# Designing a minibinder for a heavy-metal-associated domain

The target is a heavy-metal-associated domain-containing protein from Roseovarius sp. A-2.

Target sequence: MGTTHLKIAIEGMTCASCVGRVESTLADVDGVRDVSVNLASESAQMDVAEGTDFTQIATALESIGYPLRSRTVKLTLTSMSCASCVSRVDRALGALPGVLDVNVNLASESATVTIADGVVTPQELLTAT

Starting binder: GPPFLPKYKELLLKLEFEFGNGSVYLAEIRQDEDGRFYAYAYRGDNYALARLDKDGIEYEDYNFDDDRAREEVERAVEIAAAVFRALFLPQ

Predicted structure:
């Protein structure tokens, strides 16, 4: 049960006609609702139904020439001693919202994760100051 | 500055995150005396401290210089929690 709220950064969105194309394209992705594109911030917000494949969003945007902005995060797993853990870590990271690709390397004790830029969680999940 | 960690407790997992812009964050998963799990992610004065439930992340304290730092710290917490759950909890 649930909908994930996404905000993603989109490259090359410089004109009003780009906004319409991006909005139409995202609205056609299964599981995506309530698309809102902001030209000034070069971003899109949407509600994504549980189980929606985030890579479908990335593929759709790339197909019209306005790919989402992504970046690579390299992490070091300093206490990884479990050789059988690679597939579990890979699967867990791949399931996170906004993750596009995961490579876990046991020998180097590291992982490289490609993520969509600009994804935010609802502020209401922060309960302390 | 960074918060006090919740009660003196054992470090279970430490990860180092390097984002493509060169920013490097550390994330620690710790367990307190009551058996609760916490994620603490930080780079300088940018940090978040979150309690980890079975399926959720409850942020208890944080400080971010800007929206970019917030995104990076929150992402580090999410990744650390996922790795912790994959390695330390039943699937």
């Amino acid at each position: 049960m649930g909908t994930t709220h996404l905000k993603i950064a989109i490259e090359g969105m410089t004109c009003a006609s780009c906004v319409g194309r991006v909005e139409s394209t995202l609205a056609d992705v299964d599981g995506v609702r309530d698309v809102s594109v902001n030209l000034a911030s070069e971003s899109a917000q949407m509600d994504v139904a549980e189980g929606t494949d985030f890579t479908q969003i990335a593929t759709a945007l790339e197909s019209i020439g306005y790919p989402l902005r992504s970046r690579t995060v390299k992490l070091t797993l300093t206490s990884m001693s479990c050789a059988s853990c690679v597939s579990r870590v890979d699967r867990a990271l791949g399931a996170l919202p906004g993750v596009l690709d995961v490579n876990v390397n046991l020998a180097s004790e590291s992982a490289t994760v490609t993520i969509a830029d600009g994804v935010v969680t609802p502020q209401e999940l922060l309960t302390a100051t | 500055g960074p918060p006090f960690l919740p009660k003196y407790k054992e470090l279970l997992l430490k990860l180092e995150f390097e984002f493509g812009n060169g920013s490097v964050y550390l994330a620690e998963i710790r367990q307190d005396e009551d058996g609760r799990f916490y994620a603490y992610a930080y780079r300088g004065d940018n940090y978040a401290l979150a309690r980890l439930d079975k399926d959720g992340i409850e942020y208890e304290d944080y400080n971010f210089d800007d929206d970019r730092a917030r995104e990076e710290v929150e992402r580090a917490v999410e990744i650390a929690a996922a790795v912790f759950r994959a390695l330390f909890l039943p699937q």

Every structure and outcome here is computed, so each verdict reflects a predicted interface rather than a laboratory measurement.

## The first strand and the end of the helix

Round 1 tests L15S/R68W. L15, on the binder's first strand, rests against target L77, while R68, in its helix, has no steady partner. The variant ranks about level with the starting design and is set aside. S15 only grazes the target and W68 lies against target R71, so a small loss and a small gain may cancel.

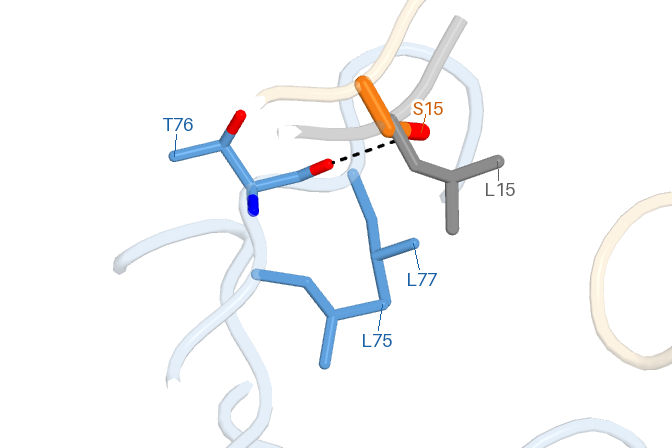
L15S beside target L75, T76 and L77, with the old side chain gray, the new one orange and the target blue. Throughout, dashed lines are the polar contacts of just the one model drawn; some don't hold up in repeat predictions, and the text doesn't count them.

Round 2 makes two helix substitutions, I79L/A86V. I79 touches target L93, and A86 sits against target R88 and V89, with a backbone hydrogen bond to R88. Predicted binding is far weaker, and no reliable pose emerges. Valine may be too bulky for so close an approach, though reshaping position 79 could also be responsible.

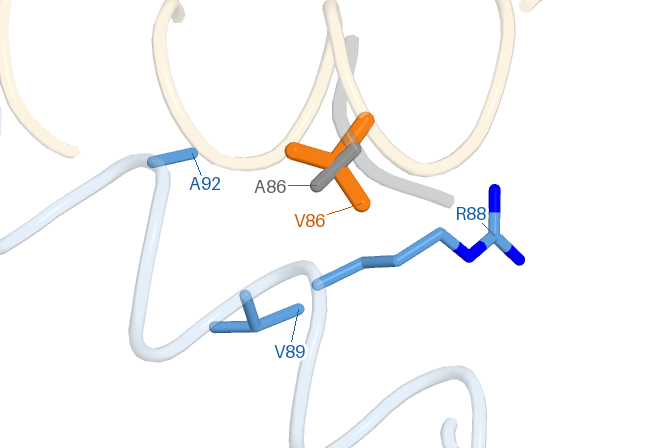
A86V with target R88, V89 and A92.

Round 3 brings E18W/L87F. Binder E18 pairs backbone to backbone with target K74, and L87 contacts target C85 and V89. The design ranks lower. W18 keeps the pairing and covers target K74 and T76, while F87 adds target M80. However, binder V83 shifts from target L93 to L77, so the larger rings may unsettle the helix.

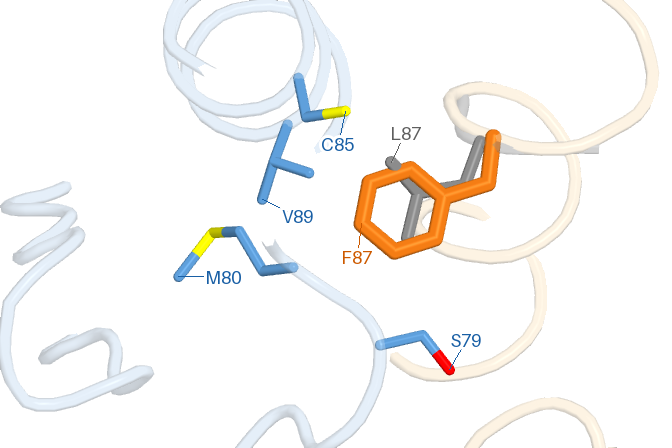
L87F with target S79, M80, C85 and V89.

In round 4, E18K/A82L changes the same strand position along with a helix alanine that nestles against target A92 and L96. Affinity is expected to drop sharply, and the binder finds no dependable placement. Lysine could repel target K74, leucine could overfill the alanine's space, or both.

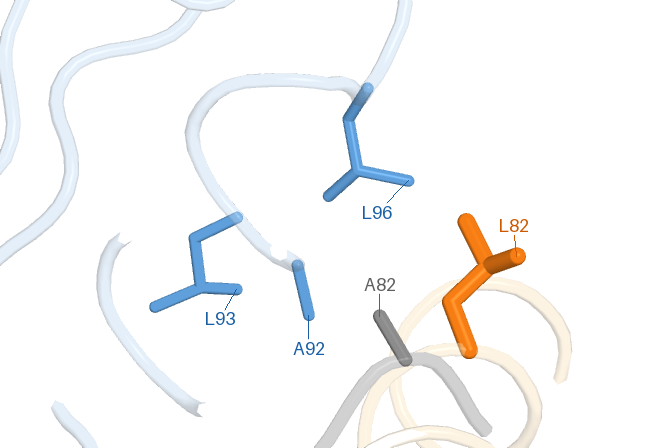
A82L with target A92, L93 and L96.

Round 5 tries F19M/E78Q/L87Q. Loop residue F19 leans on target V73, E78 brushes target L96 and T121, and L87 meets target C85 and V89. The modelled interaction gets stronger, and this becomes the parent sequence. M19 retains target V73, Q78 remains peripheral, and Q87 touches target M80 and V89. Binder V83 also reaches target L77. These modest shifts single out no one substitution.

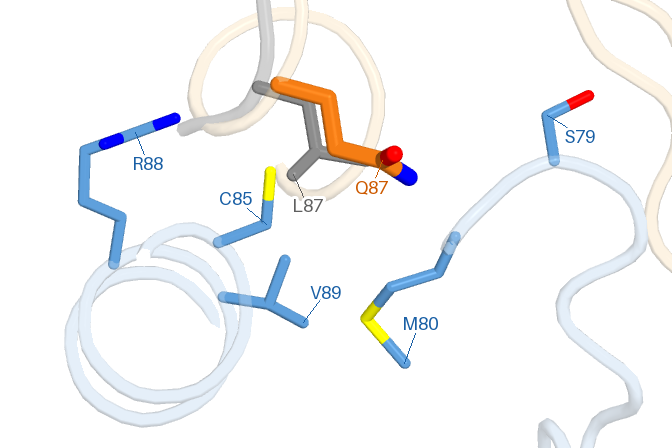
L87Q with target S79, M80, C85, R88 and V89.

## Around target R71 and V73

Round 6 introduces F17L/E58D/Q78F. Binder F17 covers target V73 and L75, E58 has no regular contact, and Q78 skims target L96 and V120. The ranking hardly moves, so the parent sequence stays. L17 keeps only V73, F78 finds target P122 and L125, and the salt bridge from binder E72 to target R71 disappears. The large ring at 17 seems dispensable in this combination.

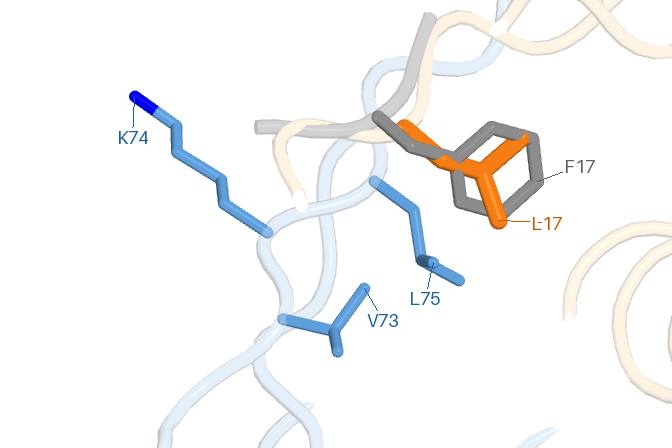
F17L with target V73, K74 and L75.

Round 7 pairs A39L/E71S. A39, on the binder's third strand, makes no lasting target contact, while helix residue E71 forms a salt bridge with target R71 and touches G118. This variant is predicted to bind more tightly and takes over as the parent sequence. S71 hydrogen-bonds to the backbone of target G118 and rests on V119, and binder M19 gains a backbone hydrogen bond to target R71. A short polar side chain may let the helix settle closer, although L39, still without a partner, could act through the fold.

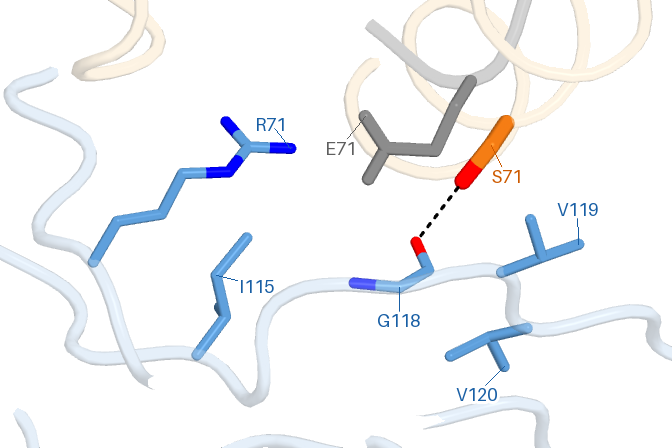
E71S with target R71, I115, G118, V119 and V120.

Round 8 is L15A/N21L/R75P. Binder L15 now only grazes target L75 and T76, and N21 grazes target R71. R75 lies on target I115 and hydrogen-bonds to the backbone of A116 and G118. The result is expected to be a weaker binder. A15 makes little contact and L21 none that lasts. P75 retains I115 but cannot donate those hydrogen bonds, and proline probably strains the helix too.

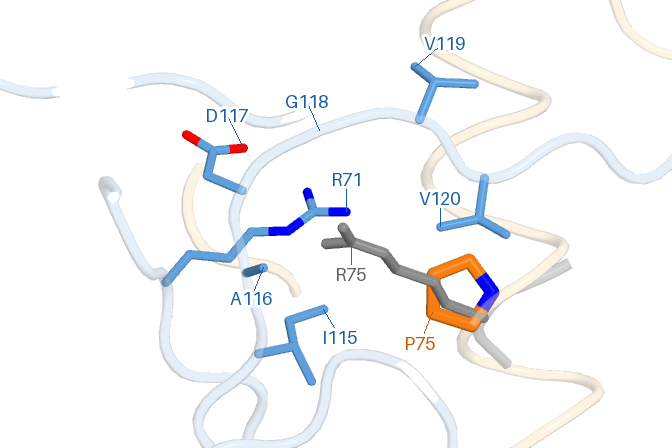
R75P with target R71, I115 and A116 through V120.

Round 9 revisits that arginine with E72L/R75F/Q87N. Alongside R75's backbone grip, binder E72 bridges to target R71 and Q87 touches target C85. The design ranks far lower. L72 loses its partner, N87 scarcely reaches the target, and F75 keeps I115 without the hydrogen bonds. As with proline, hydrophobic contact appears to be a poor replacement for arginine's polar tip, though the other losses may contribute.

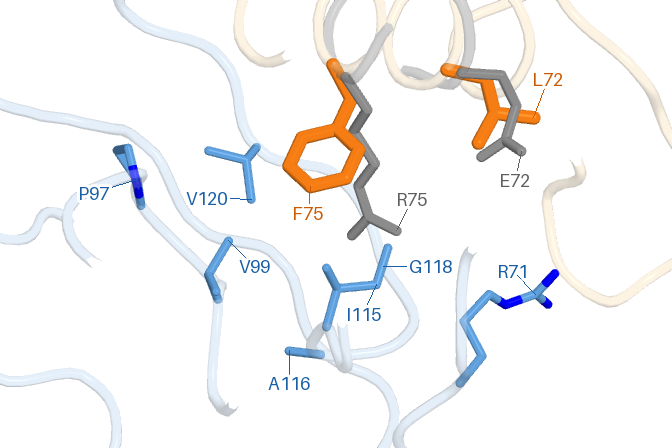
R75F and E72L with target R71, P97, V99, I115, A116, G118 and V120.

## The strand pairing and the patch around target L125

Round 10 combines F17V/R70L. F17 lies over target V73 and L75, and R70, early in the binder's helix, brushes target T121. Predicted affinity is essentially unchanged, and neither substitution is kept. V17 makes only light contact, while L70 settles on target T121 and L125 and binder Y62 also reaches L125. Packing gained there may offset packing lost along the strand.

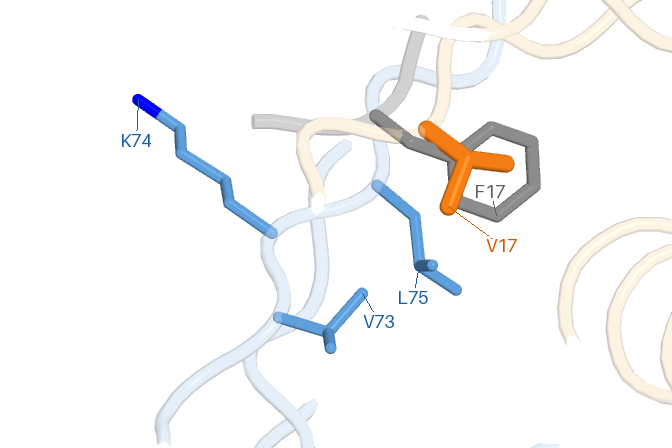
F17V with target V73, K74 and L75.

Round 11 reverses two charges with E18R/E74K. Binder E18 both pairs with and lies against target K74, while binder E74 touches target L125. The pair is expected to reduce affinity. R18 keeps the backbone pairing but loses the packing, and the new lysine has no steady partner. Glutamate plausibly suits the neighboring target lysine better, which would fit the tryptophan and lysine variants at 18 as well.

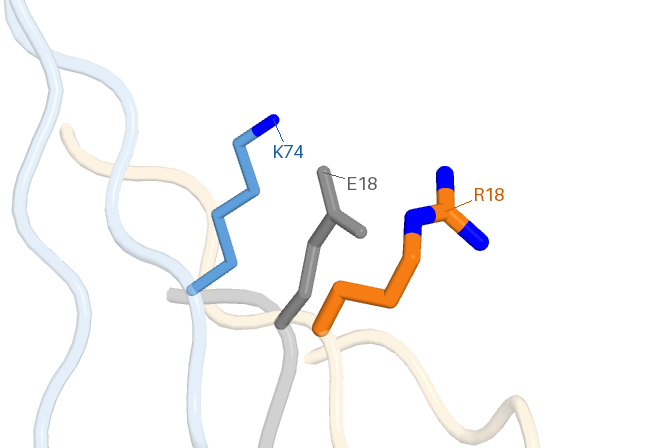
E18R beside target K74.

Round 12 applies K14Y/E72L/E74A. Binder K14 pairs with the backbone of target T78, E72 bridges to target R71, and E74 contacts target L125. The variant ranks alongside the parent sequence, which is retained. Y14 still hydrogen-bonds to T78, but L72 barely meets R71. A74 touches target P122, and binder Y62 and F64 reach L125. The salt bridge looks expendable here, suggesting that E72L alone does not explain round 9.

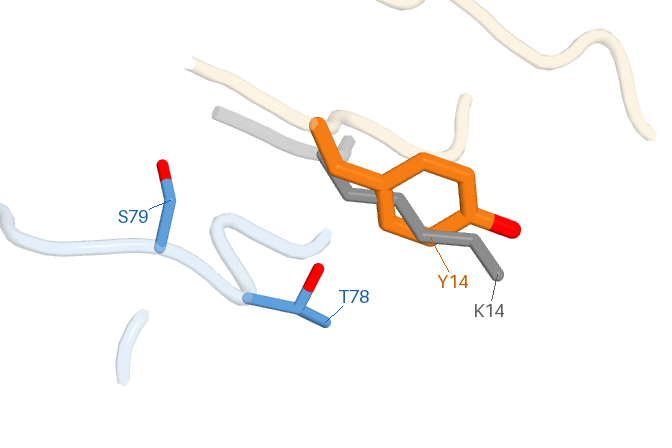
K14Y with target T78 and S79.

Round 13 tests F17E/E74R, replacing the ring on target V73 and L75 and the glutamate on target L125. The modelled interaction becomes much weaker, with no trustworthy pose. A charge at 17 would face hydrophobic side chains, and a long cation at 74 may suit the L125 patch poorly, as lysine may have. Either could be the cause.

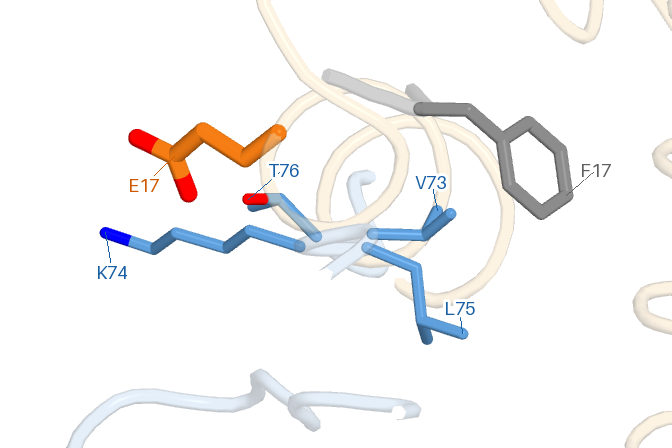
F17E, laid onto the earlier design's pose, with target V73 through T76.

In round 14, the substitutions are R70Y/P90R. Binder R70 skims target T121, and P90, in the terminal loop, rests on target R88. Expected binding stays about the same, and the parent sequence stands. Y70 lies on target T121 and L125, while R90 maintains contact with R88 but brings like charges together. As with leucine, extra packing at 70 comes without a net gain.

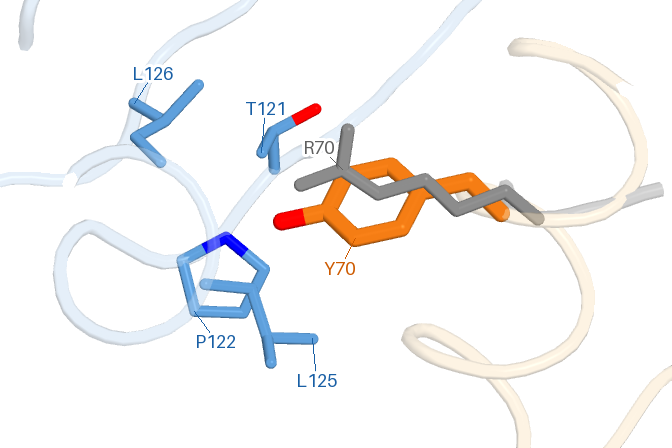
R70Y with target T121, P122, L125 and L126.

## The helix face and its neighbors

Round 15 makes D67S/A86S. Binder D67 has no stable target contact, whereas A86 fits against target R88 and V89. The design is predicted to bind more weakly. S67 is equally unengaged, and S86 preserves the backbone hydrogen bond and packing with R88 but loses V89. A hydroxyl is probably a poorer neighbor for valine than a plain methyl group.

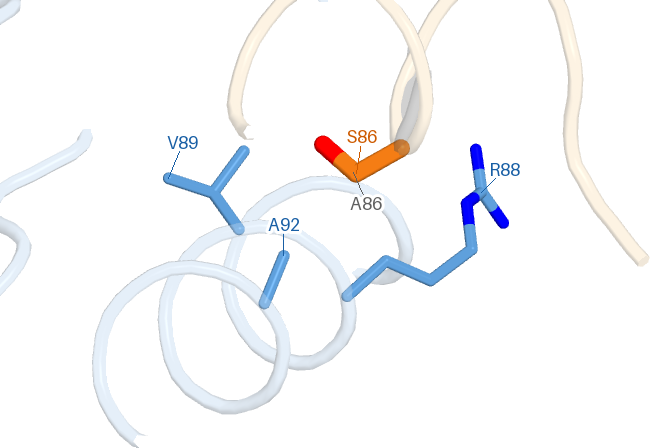
A86S with target R88, V89 and A92.

Round 16 changes that alanine again in N21M/A86G, together with the loop asparagine that grazes target R71. It ranks below the parent sequence. M21 has no steady partner, and G86 makes only faint contact, losing the hydrogen bond to target R88. Glycine also tends to loosen helices. Taken with valine and serine, this suggests alanine is the best fit at 86, although none was tested alone.

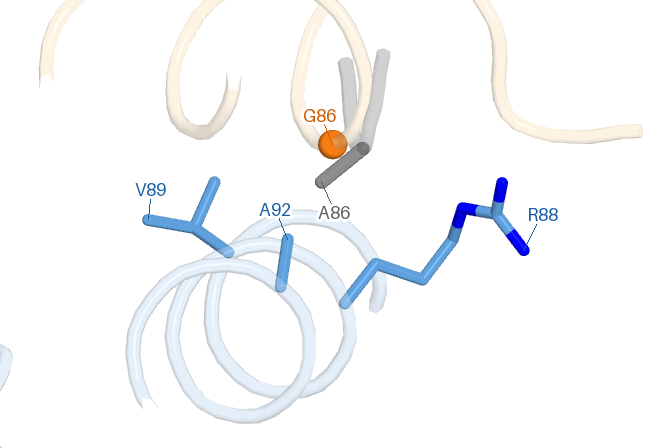
A86G with target R88, V89 and A92.

Round 17 joins F17V/E74A, shortening the side chain on target V73 and L75 and the one on target L125. The combination is expected to enhance affinity and becomes the parent sequence. V17 touches the target lightly, A74 meets target P122, binder Y62 and F64 reach L125, and S71 switches its hydrogen bond to the backbone of target V120. Each substitution appeared earlier in a neutral round with other partners, so together they may make room for a better seating.

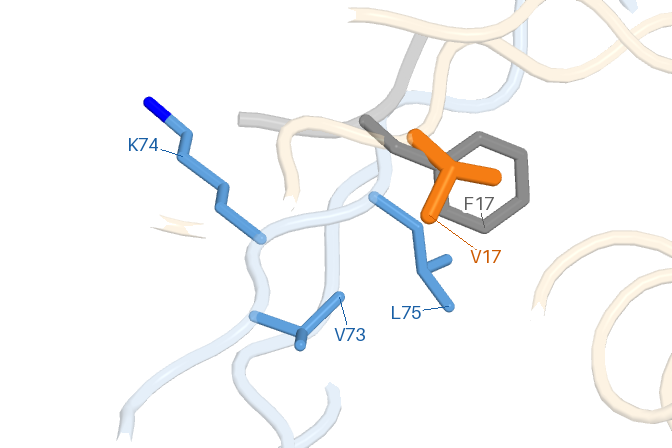
F17V with target V73, K74 and L75.

Round 18 tries Y59K/A74G. Y59, on the binder's fifth strand, lies against target E124 and L125, and A74 touches target P122. The variant is expected to be a weaker binder. K59 and G74 merely brush the target, and binder Y62, F64 and R70 all lose L125. The tyrosine ring, the alanine methyl or both seem to support this cluster.

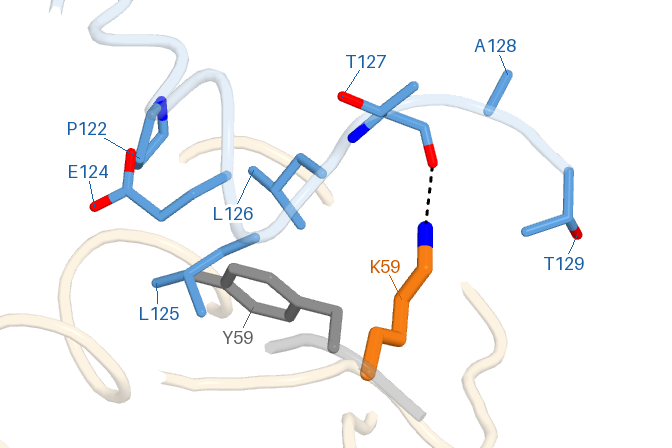
Y59K with target P122 and E124 through T129.

Round 19 tests L12I/V83A. Binder L12 grazes target S79, while V83, in the helix, presses on target L93. Predicted affinity falls steeply. I12 has no regular contact, A83 no longer reaches L93, and binder K14 and M19 lose backbone hydrogen bonds to the target. Alanine likely leaves a hydrophobic gap, though the change at 12 could also disturb the strand.

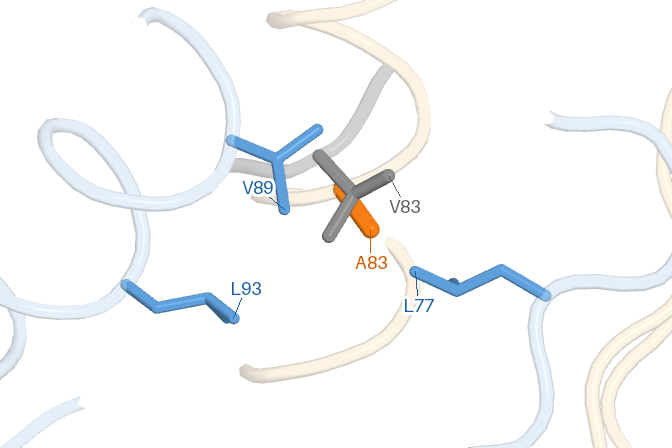
V83A with target L77, V89 and L93.

## What this target wants

The best design is the parent sequence from round 17, carrying F17V/F19M/A39L/E71S/E74A/E78Q/L87Q. It ranks far above the start, with a confidently predicted interface.

Final binder: GPPFLPKYKELLLKLEVEMGNGSVYLAEIRQDEDGRFYLYAYRGDNYALARLDKDGIEYEDYNFDDDRARSEVARAVQIAAAVFRAQFLPQ

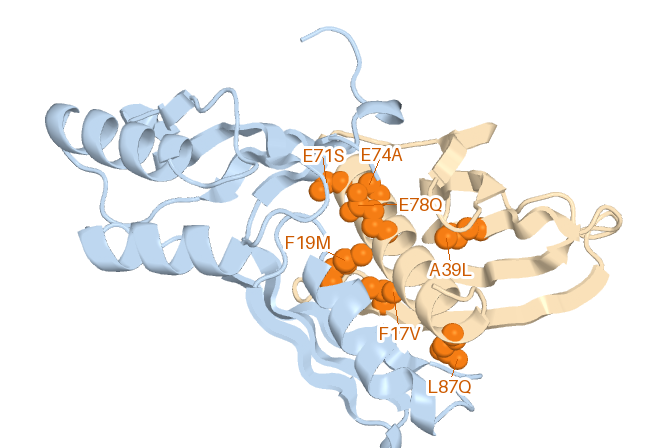
The final complex, with the target pale blue, the binder pale orange and side chains that differ from the start as orange spheres.

The predictions favor a strand and a helix working together. Binder K14, E16 and E18 pair with the backbones of target T78, T76 and K74. Position 17 accepts hydrophobic side chains of several sizes, and glutamate is the preferred residue at 18.

Along the helix, the models favor alanine at 82 and 86, with I79 and V83 filling the space against target L93. R75 supplies packing on target I115 and a backbone hydrogen bond to A116. Small S71 and A74 sit by target V120 and P122, while binder Y59, Y62 and F64 gather on target L125. Salt bridges to target R71 appear optional.

Since substitutions always came in groups, the warnings are inferences. The predictions argue against charge at 17, positive charge at 18 or 74, glycine at 74 or 86, extra bulk at 82 or 86, a hydroxyl at 86, a smaller residue at 83, and giving up the tyrosine at 59 or the arginine at 75.